Interviewer: The target is LYR motif-containing protein 2 from Mesangiospermae: MVNALDLQSFILRARVLKLYRQALKIAHRAPPQARGELKQSIRQEMEKNSECKDKQKIRYLISEGLERIKQLDEMLDMQGH

The starting minibinder is: EEEKEKKAEKILDKAEEILKELLKRAGKNIKKKIKLALKFVEEIKKGGPGSPGSSFAFTLIKIAVIILESEVENQ

Predicted starting complex, target first:
């Protein structure tokens, strides 16, 4: 039988993975020669956060991360005339 | 346990320096983007010492700087 705390950890980890997937998507907009470095930095950051066991810090990371990704995405999409 | 906060401040100061240099060479449209990126950096710096999620924010700043640097070079 799955422990309720284990289920919460799984859900939070899945949300963190989604956050980093969005960051990888933005990094793909970088020039080809820089994409590898950026993707590696994002993966290293993801690995460090996977070691974090403080669920409240993880929830804050997700909330702040989503807002900052939205801000970055909007800034980069200012390609309109 | 090292003083990683000093390293983080160094990264933010470097990003700000690069963006200010790019601003001098950028055309009008790209200048607008760089000014928004500078505002983003300043908001993170003013979030206070030990701002949660700052490590992820540094990664996003790195992405922004590299993309904007490329846009200035291709203008």
């Amino acid at each position: 039988m799955v422990n309720a705390l284990d289920l919460q950890s799984f859900i939070l980890r899945a949300r963190v993975l989604k956050l980093y997937r969005q960051a990888l998507k933005i990094a793909h907009r970088a020039p080809p020669q820089a994409r590898g470095e950026l993707k590696q930095s994002i993966r290293q950051e993801m690995e460090k956060n996977s070691e974090c066991k403080d669920k409240q810090k993880i929830r804050y990371l997700i909330s702040e991360g989503l807002e900052r990704i939205k801000q970055l995405d909007e800034m980069l999409d200012m390609q309109g005339h | 346990e090292e003083e990683k906060e000093k390293k983080a401040e160094k990264i933010l100061d470097k990003a700000e320096e690069i963006l200010k240099e790019l601003l001098k060479r950028a055309g009008k449209n790209i200048k607008k983007k760089i000014k928004l990126a500078l505002k983003f950096v300043e908001e993170i710096k003013k979030g206070g010492p030990g701002s949660p999620g700052s490590s992820f924010a540094f990664t996003l700043i790195k992405i922004a700087v590299i993309i904007l640097e490329s846009e200035v070079e291709n203008q």

Designer: All structures and outcomes here are computed, not measured experimentally.

Interviewer: If the starting binder acquires L36->A and S55->G, which way does binding move?

Designer: Upward, by prediction, making this mutant the current lead. In the binder's second helix, A36 still meets target M75 and M78, so leucine's bulk seems unnecessary. In its third helix, G55 gives up serine's hydrogen bond to target E45, while A57 gains contact with target R68. Neither mutation can be credited alone.

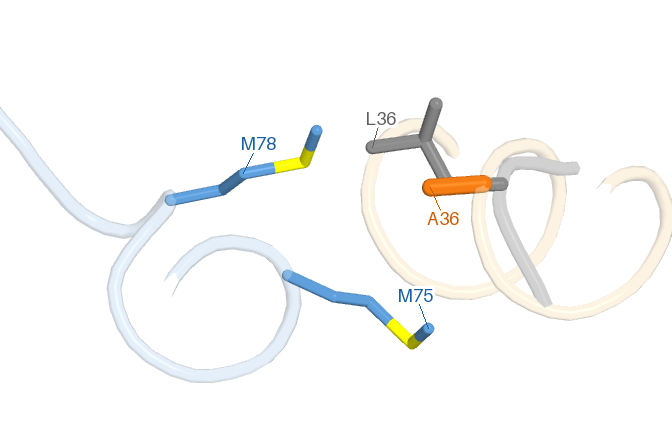
L36->A beside target M75 and M78, with the old side chain gray, the new orange and target residues blue. Dashes in these pictures mark polar contacts in a single prediction; the text follows the consensus of the predictions, so the two can differ.

Interviewer: Do F40->W and G53->A reduce binding?

Designer: No, predicted binding holds, and the lead stays. In helix two, W40 keeps target R68 and M75, adds L72 and hydrogen-bonds to Q71. In helix three, A53 reaches target Y60, which binder P52 leaves. The added contacts bring no clear benefit.

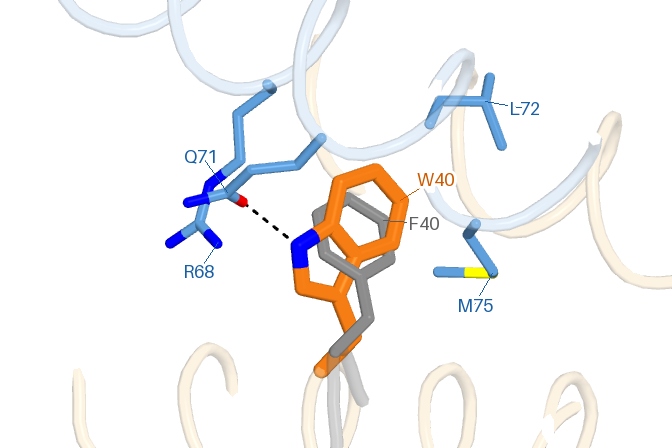
F40->W with target R68, Q71, L72 and M75.

Interviewer: Tell me whether F40->W with E43->D affects binding.

Designer: It doesn't appear to in the prediction, so neither is kept. Tryptophan makes the same contacts again. Binder E43 only grazes target Q71, so the shorter aspartate probably has little to lose.

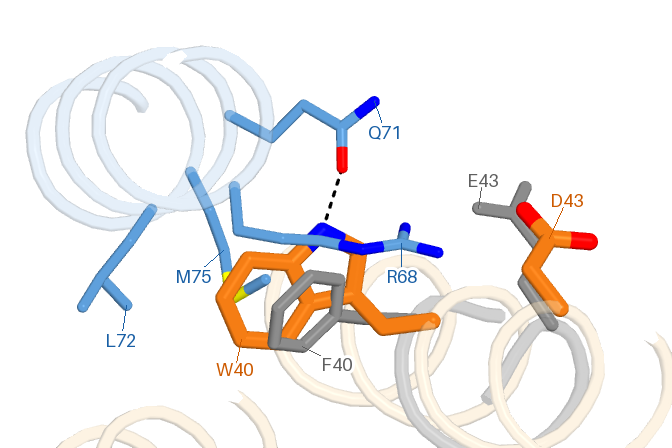
F40->W and E43->D with target R68, Q71, L72 and M75.

Interviewer: How does K33->H with P52->W stack up against the current lead?

Designer: Behind it in predicted binding. In helix two, K33 touches target M78 and hydrogen-bonds to the backbone of L76; histidine bonds to target M75's backbone instead. In the binder's loop, P52 rests against target Y60, whereas tryptophan finds no stable partner. Either change could be responsible.

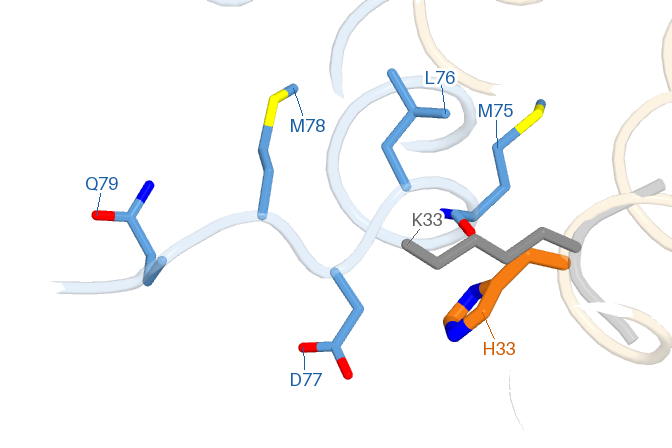
K33->H with target M75, L76 and M78.

Interviewer: Briefly, what is the expected effect of K33->V and E71->K?

Designer: No effect is expected, and the lead stands. V33 trades the backbone hydrogen bond for contact with target M75 and Q79, which may compensate. Binder position 71, in helix three, goes from no steady contact to merely brushing target Q79.

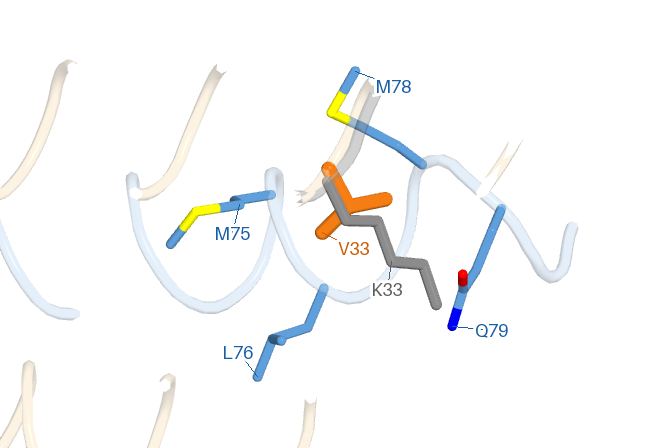
K33->V with target M75, L76, M78 and Q79.

Interviewer: Suppose the lead acquires F40->Q and I63->L. Where does binding go?

Designer: Sharply downward, the prediction says. Q40 touches target Q71 but loses the ring's contacts with R68 and M75. In helix three, L63 keeps target I26, A27 and L38 while exchanging I42 for L72. Lost aromatic surface, altered branching or both may explain it.

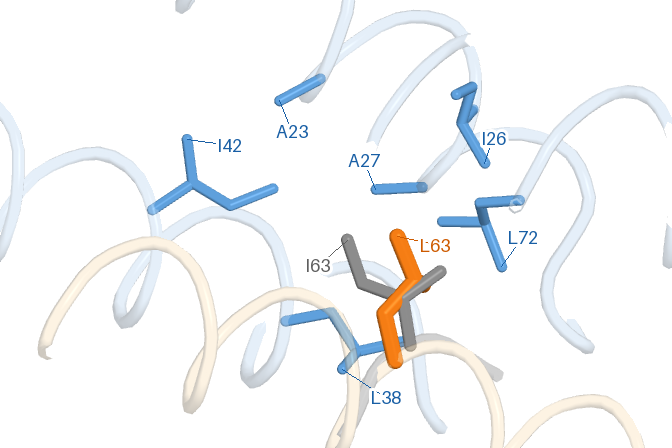
I63->L with target I26, A27, L38, I42 and L72.

Interviewer: Do G53->Q and T59->Q reduce binding?

Designer: Yes, predicted binding falls steeply, and no reliable complex emerges. In the lead's third helix, G53 skims target L61 and R68, and T59 sits against target S41 and I42. Long, polar glutamines may fit poorly there.

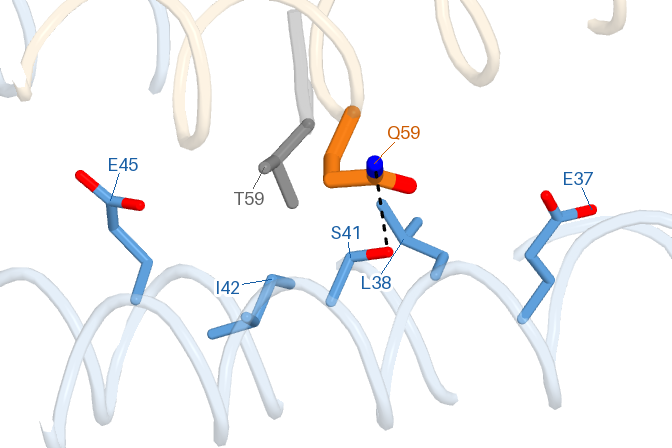
T59->Q with target S41, I42 and E45.

Interviewer: Tell me whether F40->L with L60->Q affects binding.

Designer: It seems to: modelled binding weakens greatly, leaving the binder's placement uncertain. In helix three, L60 normally lies against target R68, I69 and L72. Burying a polar amide there is plausibly costly, though F40's ring disappears too.

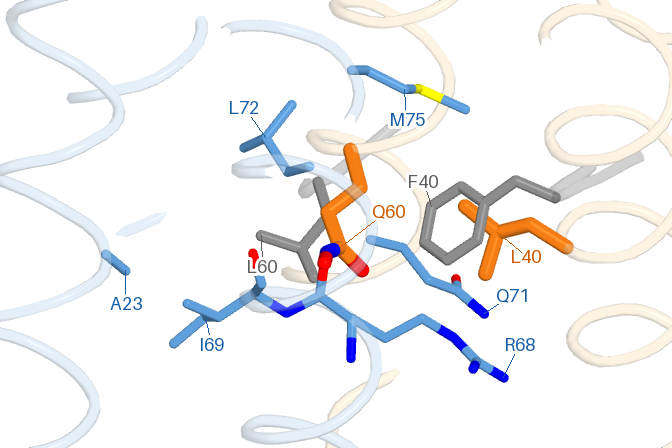
L60->Q and F40->L with target R68, I69, L72 and M75.

Interviewer: How does K33->L with P52->G compare with the lead?

Designer: Far behind in predicted binding, with no trustworthy arrangement to explain why. Valine is tolerated at binder position 33, so suspicion falls on glycine loosening the loop beside target Y60, but that is an inference.

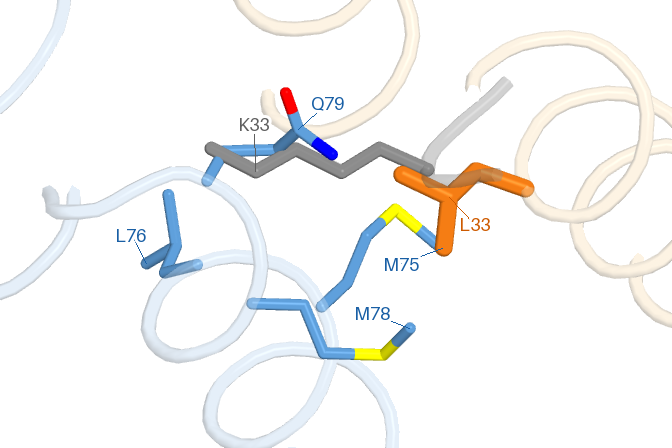
K33->L with target M75, L76, M78 and Q79.

Interviewer: In short, what should I expect from T59->P and L60->F?

Designer: They are expected to diminish binding severely, with no dependable fit. Proline could distort helix three where threonine meets target S41 and I42, and phenylalanine could crowd leucine's place beside target I69 and L72.

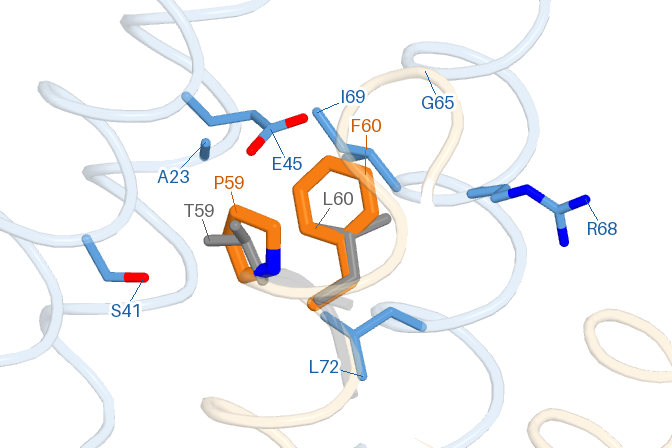
L60->F and T59->P with target S41, R68, I69 and L72.

Interviewer: If the lead takes on A37->L and I66->W, which way does binding move?

Designer: Far downward in the prediction, without a convincing bound structure. The lead's A37, in helix two, touches target M75, and its I66, in helix three, touches target L38. Either site may lack room for a larger side chain.

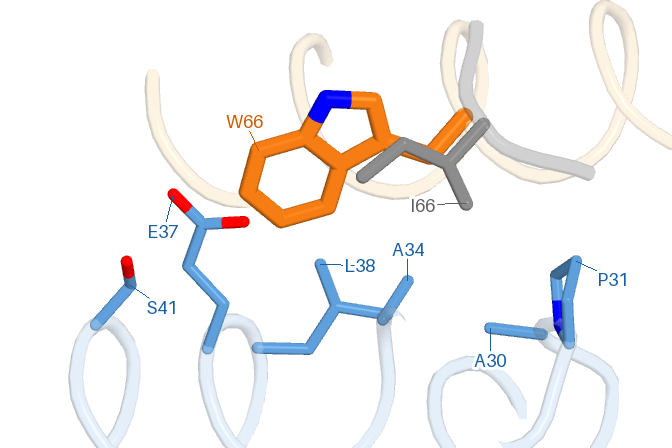
I66->W with target P31, A34 and L38.

Interviewer: Do K33->A and K62->H reduce binding?

Designer: Yes, they are predicted to. A33 touches target M75 but loses the backbone hydrogen bond. In helix three, K62 forms a salt bridge with target E37 and a hydrogen bond with S41. Histidine, usually uncharged, hydrogen-bonds to E37 instead, so weaker polar anchoring is a plausible cause.

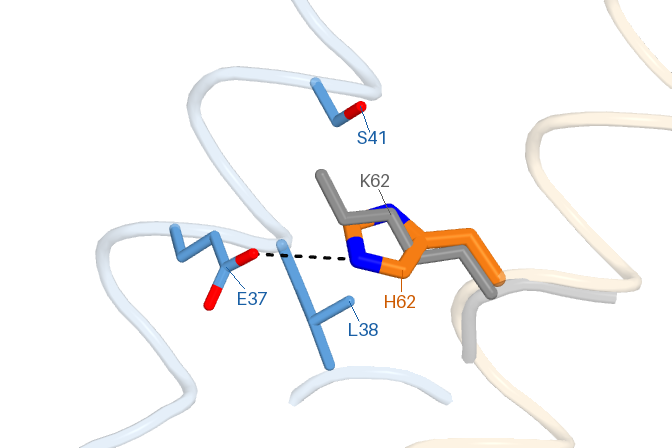
K62->H with target E37, L38 and S41.

Interviewer: Tell me whether G53->A with I66->V affects binding.

Designer: It seems to: predicted binding improves, and this becomes the current lead. A53 takes over target Y60 from binder P52, the smaller V66 still reaches target L38, and binder E43 gains a salt bridge to target R68. G53->A brings no gain alongside F40->W, so alanine alone may not explain this.

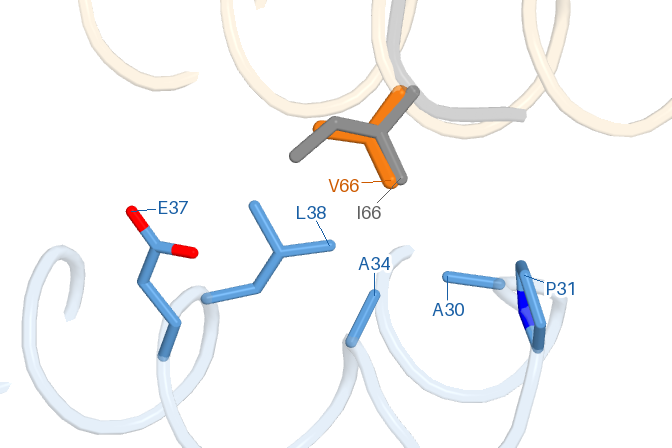
I66->V with target P31, A34 and L38.

Interviewer: How does A57->L with T59->I stack up against that lead?

Designer: Ahead in predicted binding, so both mutations carry forward. Where A57 has no steady partner, leucine reaches target E64 and R68. I59 keeps target I42 and adds E45, while binder A53 gains target L61 and E64. The new hydrophobic side chains probably cover the carbon stems of those charged residues.

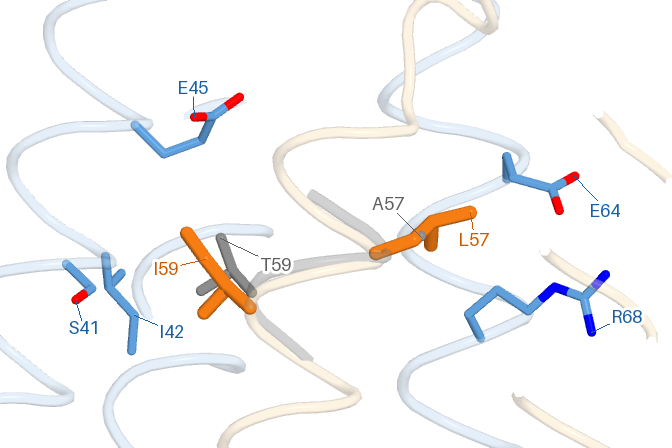
T59->I and A57->L with target I42, E45, E64 and R68.

Interviewer: For a short answer, what is the expected effect of E43->D and S51->N?

Designer: No change in binding is expected, so the lead stays. In the loop, N51 touches target Y60 as serine does. D43 loses the salt bridge to target R68 and the hydrogen bond to Q71, suggesting that these are dispensable.

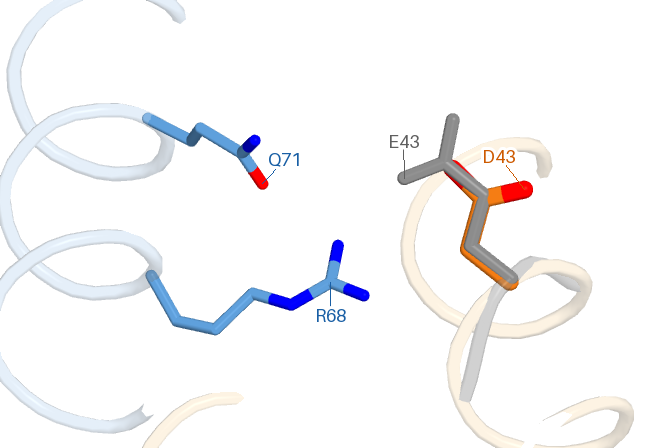
E43->D with target R68 and Q71.

Interviewer: Were the lead to acquire A53->D and I59->A, where would binding go?

Designer: Steeply downward, by prediction, with no credible placement. Aspartate puts a charge where alanine nestles against target Y60, L61 and E64, possibly repelling that glutamate. A59 probably leaves target I42 and E45 less covered.

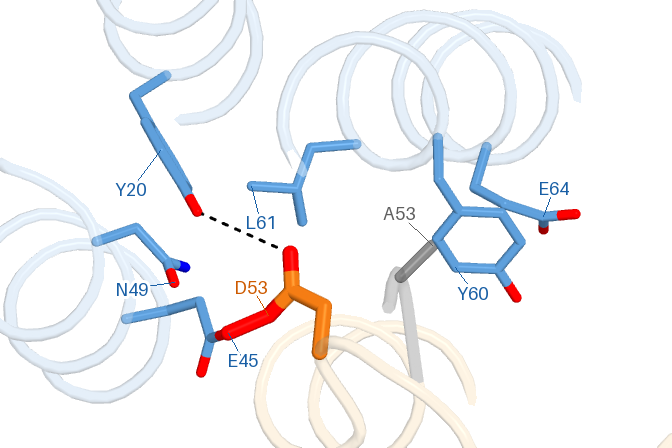
A53->D with target Y60, L61 and E64.

Interviewer: Do A53->W and F56->R reduce binding?

Designer: Yes, predicted binding drops greatly, and the binder shifts. In helix three, F56 fills a hydrophobic pocket of target L19, Y20, A23, L61, G65 and I69; arginine retains only Y20 and L61. W53 loses alanine's contacts. Charge in the pocket and bulk beside it may both contribute.

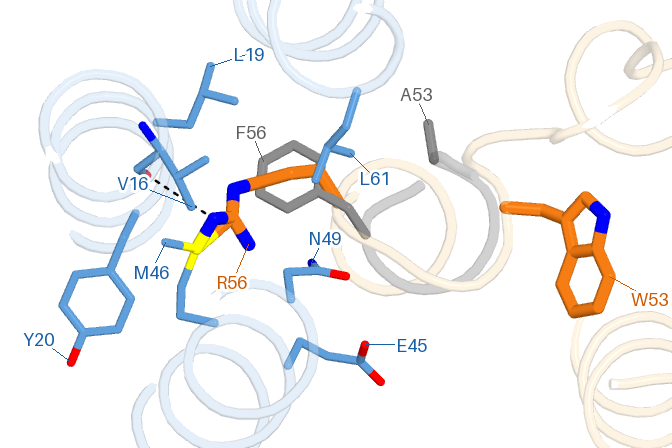
F56->R and A53->W with target L19, Y20 and L61.

Interviewer: Which design is best overall?

Designer: The one carrying L36->A, G53->A, S55->G, A57->L, T59->I and I66->V, with a confidently modelled interface and predicted binding far better than the start: EEEKEKKAEKILDKAEEILKELLKRAGKNIKKKIKAALKFVEEIKKGGPGSPASGFLFILIKIAVVILESEVENQ

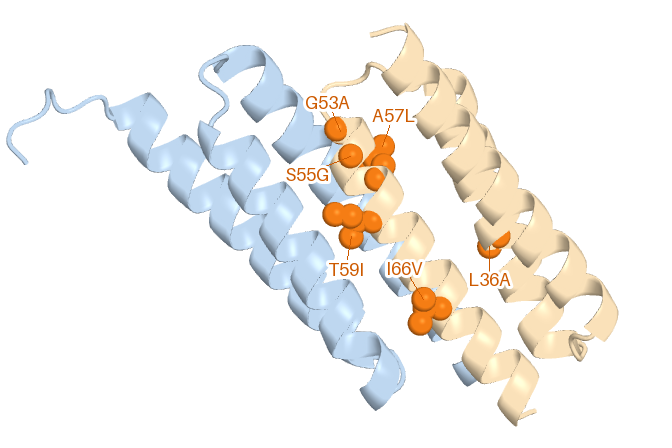
The final complex, with the target pale blue, the binder pale orange and side chains that differ from the start as orange spheres.

Interviewer: What does this target want from a binder?

Designer: The predictions favor a hydrophobic face on the binder's third helix: aromatic F56 in the pocket, with aliphatic L57, I59, L60 and I63 around it. They favor compact residues at binder positions 36, 37, 53, 55 and 66, proline in the loop at 52, an aromatic ring at 40, and K62 opposite target E37. Binder positions 43, 51 and 71 tolerate the substitutions tried, and 33 tolerates valine.

Because the mutations come in pairs, these individual preferences are inferences. The predictions argue against charged or polar side chains at binder positions 56 and 60, bulk or charge at 53, large residues at 37 and 66, and proline within helix three.